# Design review: a minibinder for a putative HD superfamily hydrolase

Target, a putative hydrolase from an unclassified Caudoviricetes phage, possibly a single domain of it: MEDNQNERLVRIKRLNSYRNTQVDGMKDGVIKYTNGKYLTVTDLEDNAINLDFIAMSLAKQPRYNGHTGDMTRRNNGHYSIAQHSVKMAEASLIVYGDPILAMQCLLHDAGECYTGDITNPLKVLIKDKISQIENKIDEKIFKVFDIPYPMDERVKQIDVNICDWEMSVMLDMNTKSYGYNNYWSVEESYENFKNTFFQILEFINLEKLENLTGGFSHKRKS

Starting binder, 92 residues: MSASEERKERIRKFVKDFFEKYLEESPSSESLDELVEEVFEFLRSLSPVMLEYFNDKFLLYVKLVLAELGLESVKLDEEKAEKDAKDLVDYF

Co-folded model of the target and the binder:
């Protein structure tokens, strides 16, 4: 009788040890990443931040939970986070001519490579904790790419303007927006995101050099 | 020829003509081909928006590419080149 109770206690302790280990691993925000490695999303190491992985993930992830276009549109109406990010960067250059701002716009959703796209209405319901996680991820990404953090306040305004446009053009099936309604393939999104990153890096370098050497090519100010 | 290939040919011709016209001394044939190809690949990759931003930075970019390729001793006639370096959007 007592030997049977002792065997049950050993079995219960073993089961609890297994459960605690599994729960603790999931509680720490550990996920399996592309190459089979495990990442802690709240404490990313530098080598977890990679342009190719970010571009690949953002190109595969849809905006608006996939509610863009319909199945008759180019690429079945897939509108990726990567395509959105390139449009953000381009808008910043059109409006402000500021390549550092353009890079912040391009990378503003890069953290979704690690968290997924969580819609704003849902974020409001789970607010402070998710914001803290996102801020840590964003700061780490920007540090690895050597881009100023926090983001310029204009990033949010550009995002609001682009989202208004997207709701009118990418979600509304009745609109004829030829050049604006071009749903990129995953491959196009991936390549264009990376190309835009390197183009903006070049623009940043050119502006640094221009400010040192050629910012006063027009002497009319003097 | 597709519209995309026609655009690529216009860009390549512009780059070749630009360096033939404005380099004061011609580098080796191999160095010139490398210069033309690098500048061509960058220009053709630019969207219309990116090209609009880049338009007034082209000469500075060319000087950086010359330095990167070890061709900083090759002089560019910058005053004459500035006229053709503007309005890249109209060429492409």
């Amino acid at each position: 009788m007592e030997d049977n109770q002792n065997e049950r206690l050993v079995r219960i302790k073993r089961l609890n040890s297994y459960r605690n280990t599994q729960v603790d691993g999931m509680k720490d925000g550990v996920i399996k990443y592309t190459n089979g490695k495990y990442l802690t999303v709240t404490d990313l190491e530098d080598n977890a931040i990679n342009l190719d992985f970010i571009a690949m993930s953002l190109a595969k992830q849809p905006r608006y939970n996939g509610h863009t276009g319909d199945m008759t549109r180019r690429n079945n109406g897939h509108y990726s986070i990567a395509q959105h990010s390139v449009k953000m960067a381009e808008a910043s250059l059109i409006v402000y001519g500021d390549p550092i701002l353009a890079m912040q716009c391009l990378l503003h959703d890069a953290g979704e490579c690690y968290t997924g796209d969580i819609t704003n209405p849902l974020k409001v319901l789970i607010k402070d904790k998710i914001s803290q996680i996102e801020n840590k991820i964003d700061e780490k990404i920007f540090k690895v790419f050597d881009i100023p953090y926090p983001m310029d306040e204009r990033v949010k305004q550009i995002d609001v303007n682009i989202c208004d446009w997207e709701m009118s053009v990418m979600l509304d099936m009745n609109t004829k927006s030829y050049g604006y309604n071009n749903y990129w393939s995953v491959e196009e999104s991936y390549e264009n995101f990376k190309n835009t990153f390197f183009q903006i890096l070049e623009f940043i370098n050119l502006e640094k050099l221009e400010n040192l050497t050629g910012g006063f090519s027009h002497k009319r100010k003097s | 020829m597709s519209a995309s290939e026609e655009r690529k040919e216009r860009i390549r011709k512009f780059v070749k003509d630009f360096f033939e016209k404005y380099l004061e001394e011609s580098p080796s044939s191999e160095s010139l081909d490398e210069l033309v190809e690098e500048v061509f690949e960058f220009l053709r990759s630019l969207s219309p928006v990116m090209l609009e931003y880049f338009n007034d930075k082209f000469l500075l970019y060319v000087k950086l590419v010359l330095a990167e390729l070890g061709l900083e001793s090759v002089k560019l006639d910058e005053e004459k080149a500035e006229k053709d370096a503007k309005d890249l959007v109209d060429y492409f």

The site is largely helical. The target presents hydrophobic side chains at Leu93, Ile94, Pro99, Phe203, Leu206 and Leu209, along with polar Gln199 and acidic Glu90, Glu202, Glu207 and Glu210. The binder meets them mainly with its third helix and the loop leading into it.

All structures and binding effects here come from prediction, not laboratory testing. Each variant is compared with its parent, the best design up to that point. Edits are always to the binder, and residues numbered 90 or above are the target's.

## The third helix and its entry loop

The first variant combines L46V, F54L, L60F and L64D. Loop residue Leu46 rests on target Gln199. Along the helix, Phe54 covers Phe203 and Leu206, Leu60 lies against Leu206, Leu209 and Glu210, and Leu64 grazes Glu202, Leu206 and Leu209. This variant is predicted to be a far weaker binder than the parent. It has no reliable placement, though an aspartate near Glu202 is a plausible source of repulsion.

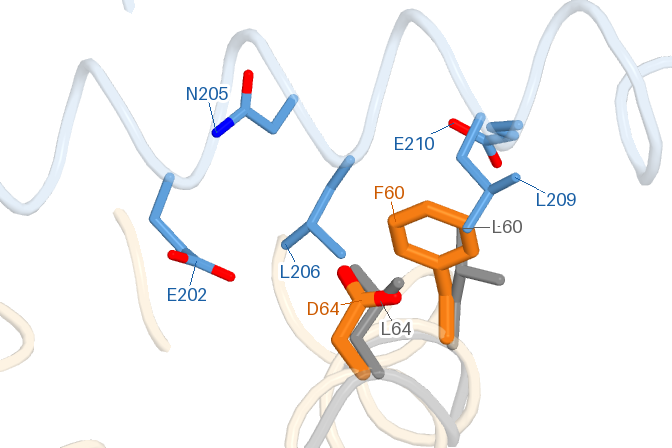
L60F and L64D overlaid on the parent's pose near Glu202, Leu206, Leu209 and Glu210, with old side chains gray, new ones orange and target residues blue. Here and below, any dashes link polar atoms that lie close in one sampled model; the text counts only contacts that most of the models share.

Next come S45N, L46M, F54M and A67M. Ser45 hydrogen-bonds to target Gln199, Leu46 and Phe54 pack as described, and Ala67 has no steady contact. Together the edits strengthen the predicted interaction, and all four pass into the new parent. Asn45 keeps a backbone hydrogen bond to Gln199 and touches Asn195. Met46 reaches Phe203 as well as Gln199, Met54 packs on Phe203, and Met67 stays off the target. Flexible methionines may fit well around the aromatic ring, but no edit is tested alone.

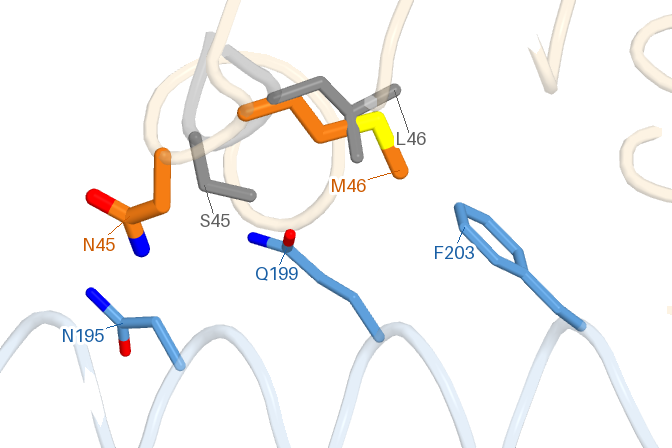
S45N and L46M beside target Asn195, Gln199 and Phe203.

S47L, K57E, L60H and Y61F alter the loop and helix together. Ser47 hydrogen-bonds to target Glu90, Lys57 touches Leu206 and pairs with Glu210, Leu60 sits by Leu209, and Tyr61 packs on Glu202 and Leu206. With these applied, binding should weaken sharply, and no credible pose emerges. Leucine cannot replace the serine's side-chain hydrogen bond, and Glu57 would face a like charge, so either could contribute.

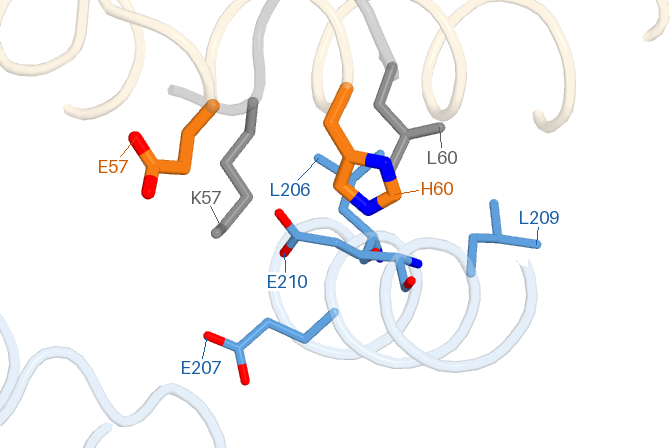
K57E and L60H superimposed on the parent's pose near target Leu206, Glu207, Leu209 and Glu210.

V49I, M50L and Y53A fall early in the helix. Val49 touches target Glu90 and Ile94, and Met50 lies on Leu93 and Phe203. Tyr53 spans Leu93, Gly97, Pro99 and Phe203 while hydrogen-bonding to Glu207. Following these edits, predicted binding is greatly reduced and the placement is uncertain. Losing the tyrosine's broad ring and hydroxyl is the likeliest cause, although the other edits may share the blame.

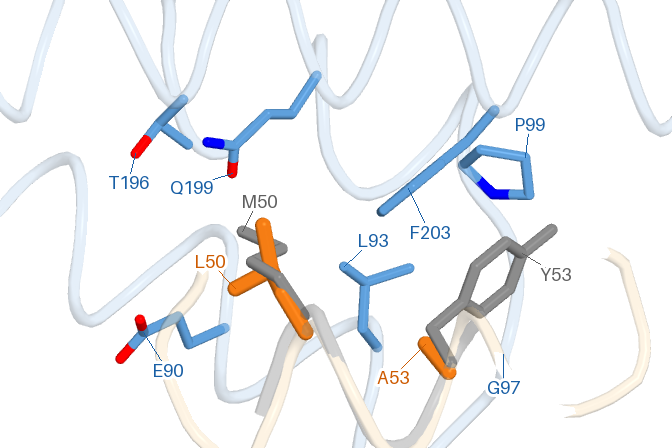
M50L and Y53A laid onto the parent's pose near target Leu93, Gly97, Pro99 and Phe203.

## The surface around Leu206 and Leu209

Of L35A, L60V and V74I, only L60V changes an interface residue, the leucine against target Leu206, Leu209 and Glu210. The variant is predicted to bind about as well as the parent, which is retained. Val60 reaches the same partners, and Lys57 adds packing on Glu210. A somewhat smaller hydrophobic side chain appears sufficient here.

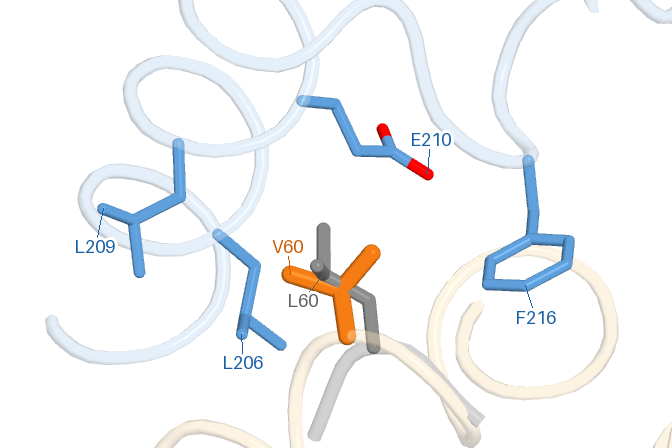
L60V beside target Leu206, Leu209 and Glu210.

Another variant carries R12K, F42S and L64K. Arg12 makes no steady contact, Phe42 in the second helix packs on target Gln199 and Glu202, and Leu64 only brushes Glu202 and Leu206. These edits strengthen the modelled interaction and are all carried forward. Lys64 forms a salt bridge with Glu202 and packs on Leu209, while Met54 gains Leu206. Neither Lys12 nor Ser42 holds a contact. Lysine plausibly suits this border because it offers both a hydrocarbon stem and a positive tip, though removing Phe42 may also matter.

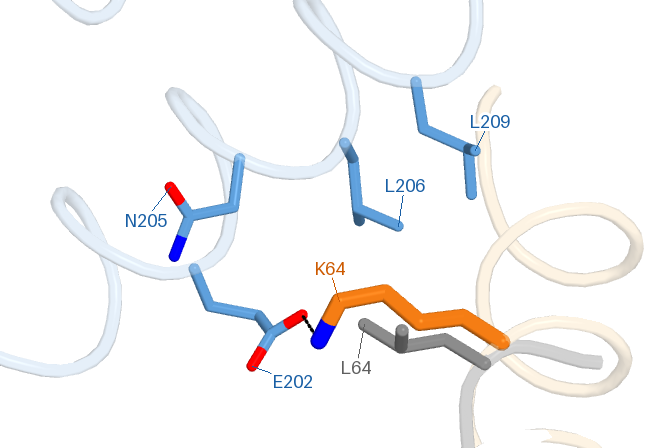
L64K among target Glu202, Asn205, Leu206 and Leu209.

## The Gln199 contact and the central patch

N45H and M46D arrive with E82D and K86E. Asn45 bonds through the backbone to target Gln199, Met46 covers Gln199 and Phe203, and Glu82 and Lys86, near the binder's C-terminus, graze Arg220. Binding should be much weaker with this set, which yields no dependable pose. Aspartate at 46 probably puts a charge where Phe203 is better served by nonpolar packing.

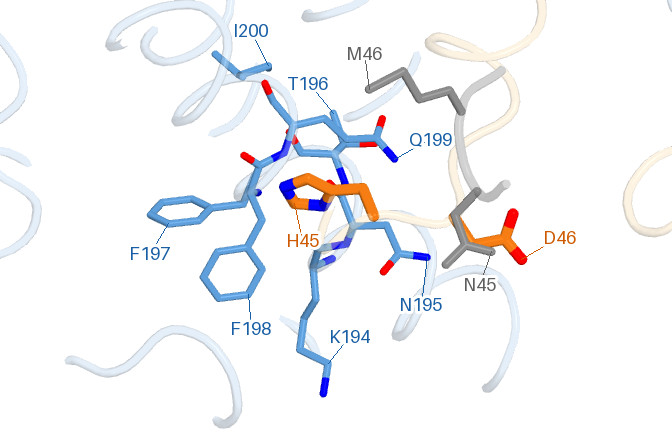
N45H and M46D overlaid on the parent's pose near target Asn195, Thr196, Gln199 and Ile200.

Y22V, Y53E and L60A change a first-helix tyrosine with no steady contact, the tyrosine spanning target Leu93 to Phe203, and the leucine beside Leu209. Predicted binding is heavily reduced, with no trustworthy placement. Glu53 would bring a negative charge onto hydrophobic surface next to Glu207, and Ala60 may be too short to pack as leucine or valine does.

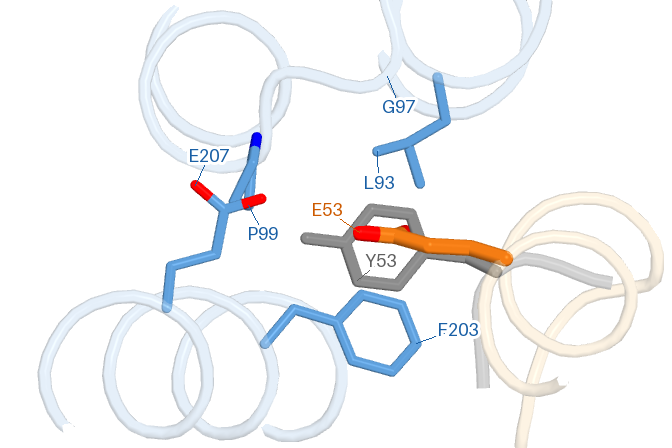
Y53E superimposed on the parent's pose amid target Leu93, Gly97, Pro99, Phe203 and Glu207.

## The acidic rim and neighboring residues

Next are V49Q, K57R, L60K and E82Q. Val49 packs on target Glu90 and Ile94, Lys57 pairs with Glu210, Leu60 covers Leu206, Leu209 and Glu210, and Glu82 skims Arg220. The variant is computed to be a much weaker binder than the parent. Gln49 and Lys60 keep their partners, and Lys60 adds a hydrogen bond to the Leu206 backbone. Arg57 switches to Glu207, Gln82 leaves the target, and Tyr61 loses Glu202. The contacts alone do not explain so large a drop, but polar groups at 49 and 60 may be costly to bury.

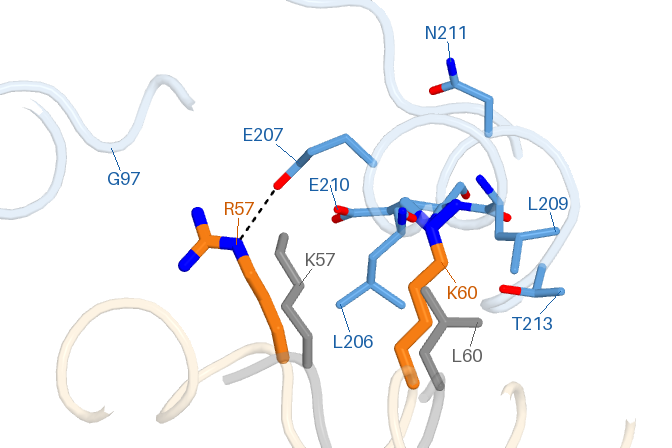
L60K and K57R near target Leu206, Glu207, Leu209 and Glu210.

M50Q, M54R, N55S and K64G all lie in the third helix. Met50 packs on target Leu93, Thr196, Ile200 and Phe203, and Met54 on Phe203 and Leu206. Asn55 hydrogen-bonds to Arg220, while Lys64 holds Glu202 and Leu209. The set severely weakens the predicted interaction and leaves the pose unresolved. Polar replacements for the methionines probably suit the hydrophobic center poorly, and glycine both removes a salt bridge and tends to destabilize helices.

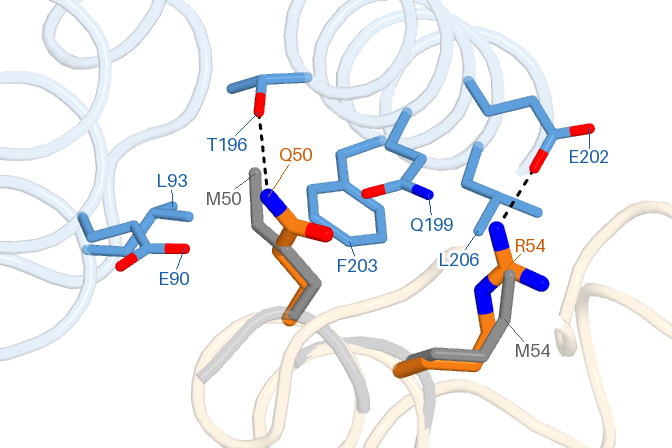
M50Q and M54R near target Leu93, Thr196, Phe203 and Leu206.

P27L, S31D and L35A, at positions without steady contacts, accompany Y61K, which replaces the ring on target Glu202 and Leu206. With these edits, binding should persist essentially unchanged, so the parent stays. Lys61 keeps that packing and forms a salt bridge with Glu202. Ser42 gains a hydrogen bond to the same glutamate, while Lys64 loses its bridge. The lysines seem to trade one partner, which could explain the lack of gain.

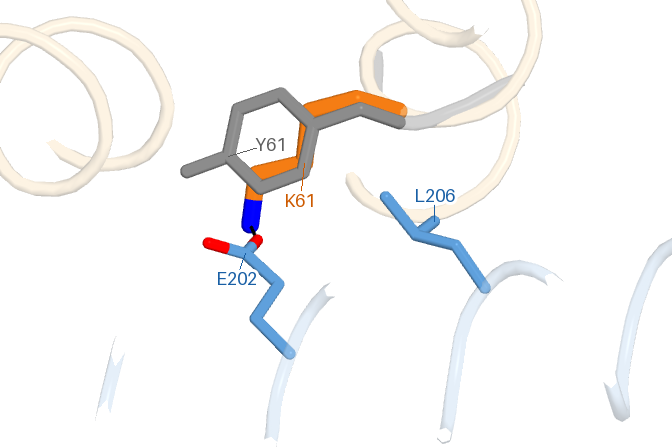
Y61K beside target Glu202 and Leu206.

V49I, N55R, Y61R and K86Q follow. Val49 touches target Glu90 and Ile94, Asn55 bonds to Arg220, Tyr61 lies on Glu202 and Leu206, and Lys86 brushes Arg220. After these edits, modelled binding is greatly reduced. Ile49 and Arg61 retain their packing, and Arg61 pairs with Glu202. Lys64 gains Leu206 and binder Glu78 gains Phe216, but Arg55 and Gln86 make no steady contact. The lost hydrogen bonds to Arg220, perhaps compounded by charge repulsion, offer one explanation. Crowding by Ile49 is another.

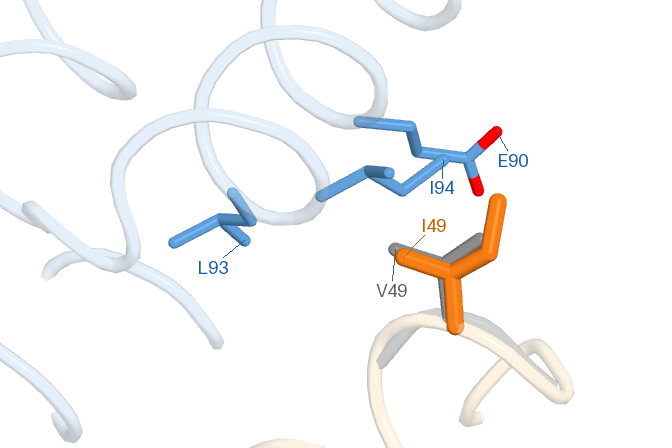
V49I against target Glu90, Leu93 and Ile94.

## The surface by Leu93 and Pro99

P48E, Y53E and L60A replace a helix-starting proline with no steady contact, the tyrosine that bonds to target Glu207, and the leucine by Leu209. This variant is predicted to bind far more weakly than the parent and has no convincing pose. Y53E and L60A have now fared badly with different companions, which implicates the pair without separating them.

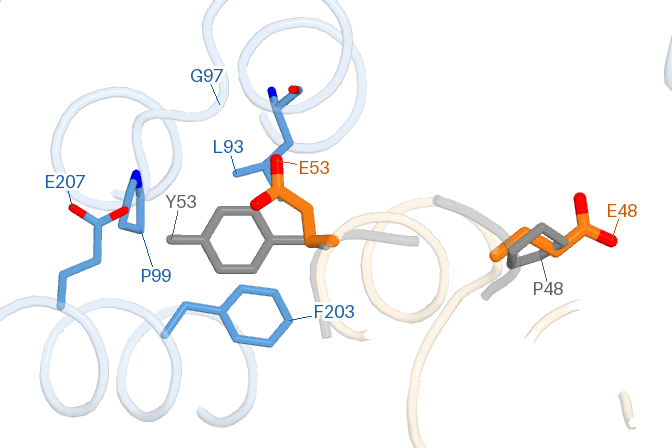
Y53E and P48E laid onto the parent's pose, with target Leu93, Gly97, Pro99, Phe203 and Glu207.

Y53L and M54I come with E82D and A85R. Tyr53 and Met54 share target Phe203, while Glu82 and Ala85 lightly touch Arg220. These edits greatly weaken the predicted interaction, and the placement is again unreliable. Hydrophobicity alone may not suffice: leucine lacks tyrosine's reach and hydroxyl, and branched isoleucine fills space differently from methionine.

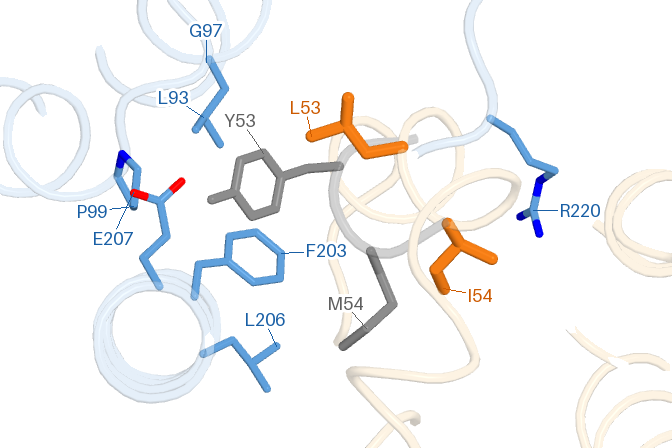
Y53L and M54I overlaid on the parent's pose near target Leu93, Pro99, Phe203 and Leu206.

Y53D, L60H, Y61W and E82N change the tyrosine over target Leu93 and Pro99, the neighboring residues on Leu206, and the glutamate grazing Arg220. With them, binding should weaken drastically, and no firm pose is found. A short, acidic Asp53 would likely leave hydrophobic surface uncovered and repel Glu207, though the bulky Trp61 or polar His60 could contribute.

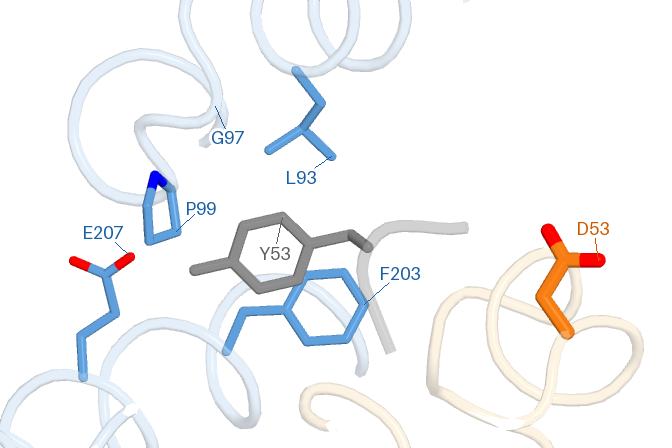
Y53D superimposed on the parent's pose amid target Leu93, Gly97, Pro99, Phe203 and Glu207.

## What the target wants

The best design carries R12K, F42S, S45N, L46M, F54M, L64K and A67M. It has a confidently modelled interface and is predicted to bind better than the start.

Final binder: MSASEERKERIKKFVKDFFEKYLEESPSSESLDELVEEVFESLRNMSPVMLEYMNDKFLLYVKKVLMELGLESVKLDEEKAEKDAKDLVDYF

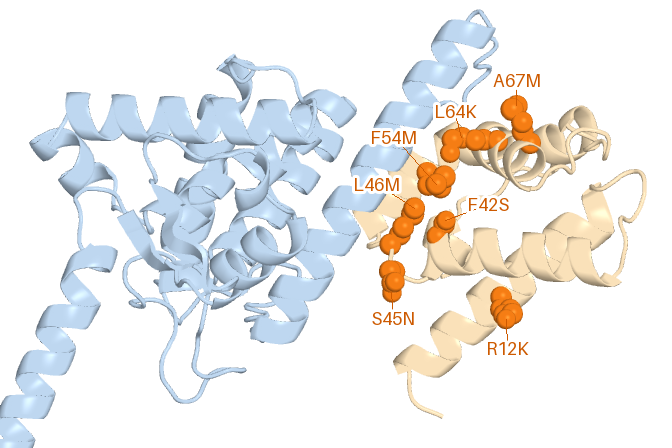
The final complex, with the target pale blue, the binder pale orange and side chains that differ from the start as orange spheres.

The predictions favor a hydrophobic center with matched polar edges, although grouped edits leave individual contributions uncertain. Keep binder Tyr53 across the target's Leu93, Gly97, Pro99 and Phe203, with its hydrogen bond to Glu207, since every variant replacing it fares much worse. Surround Phe203 with flexible nonpolar side chains, here methionines at 46, 50 and 54. Keep Val49 by Ile94, and leucine or valine at 60 against Leu206 and Leu209.

At the edges, the predictions favor Lys57 for Glu210 and Lys64 for Glu202. Position 61 accepts tyrosine or lysine, with no evident benefit from a second lysine near Glu202. Preserve the hydrogen bonds from position 45 to Gln199, Ser47 to Glu90 and Asn55 to Arg220. Avoid acids facing the target's glutamates, polar or charged groups on the hydrophobic center, and very small side chains at 53 and 60.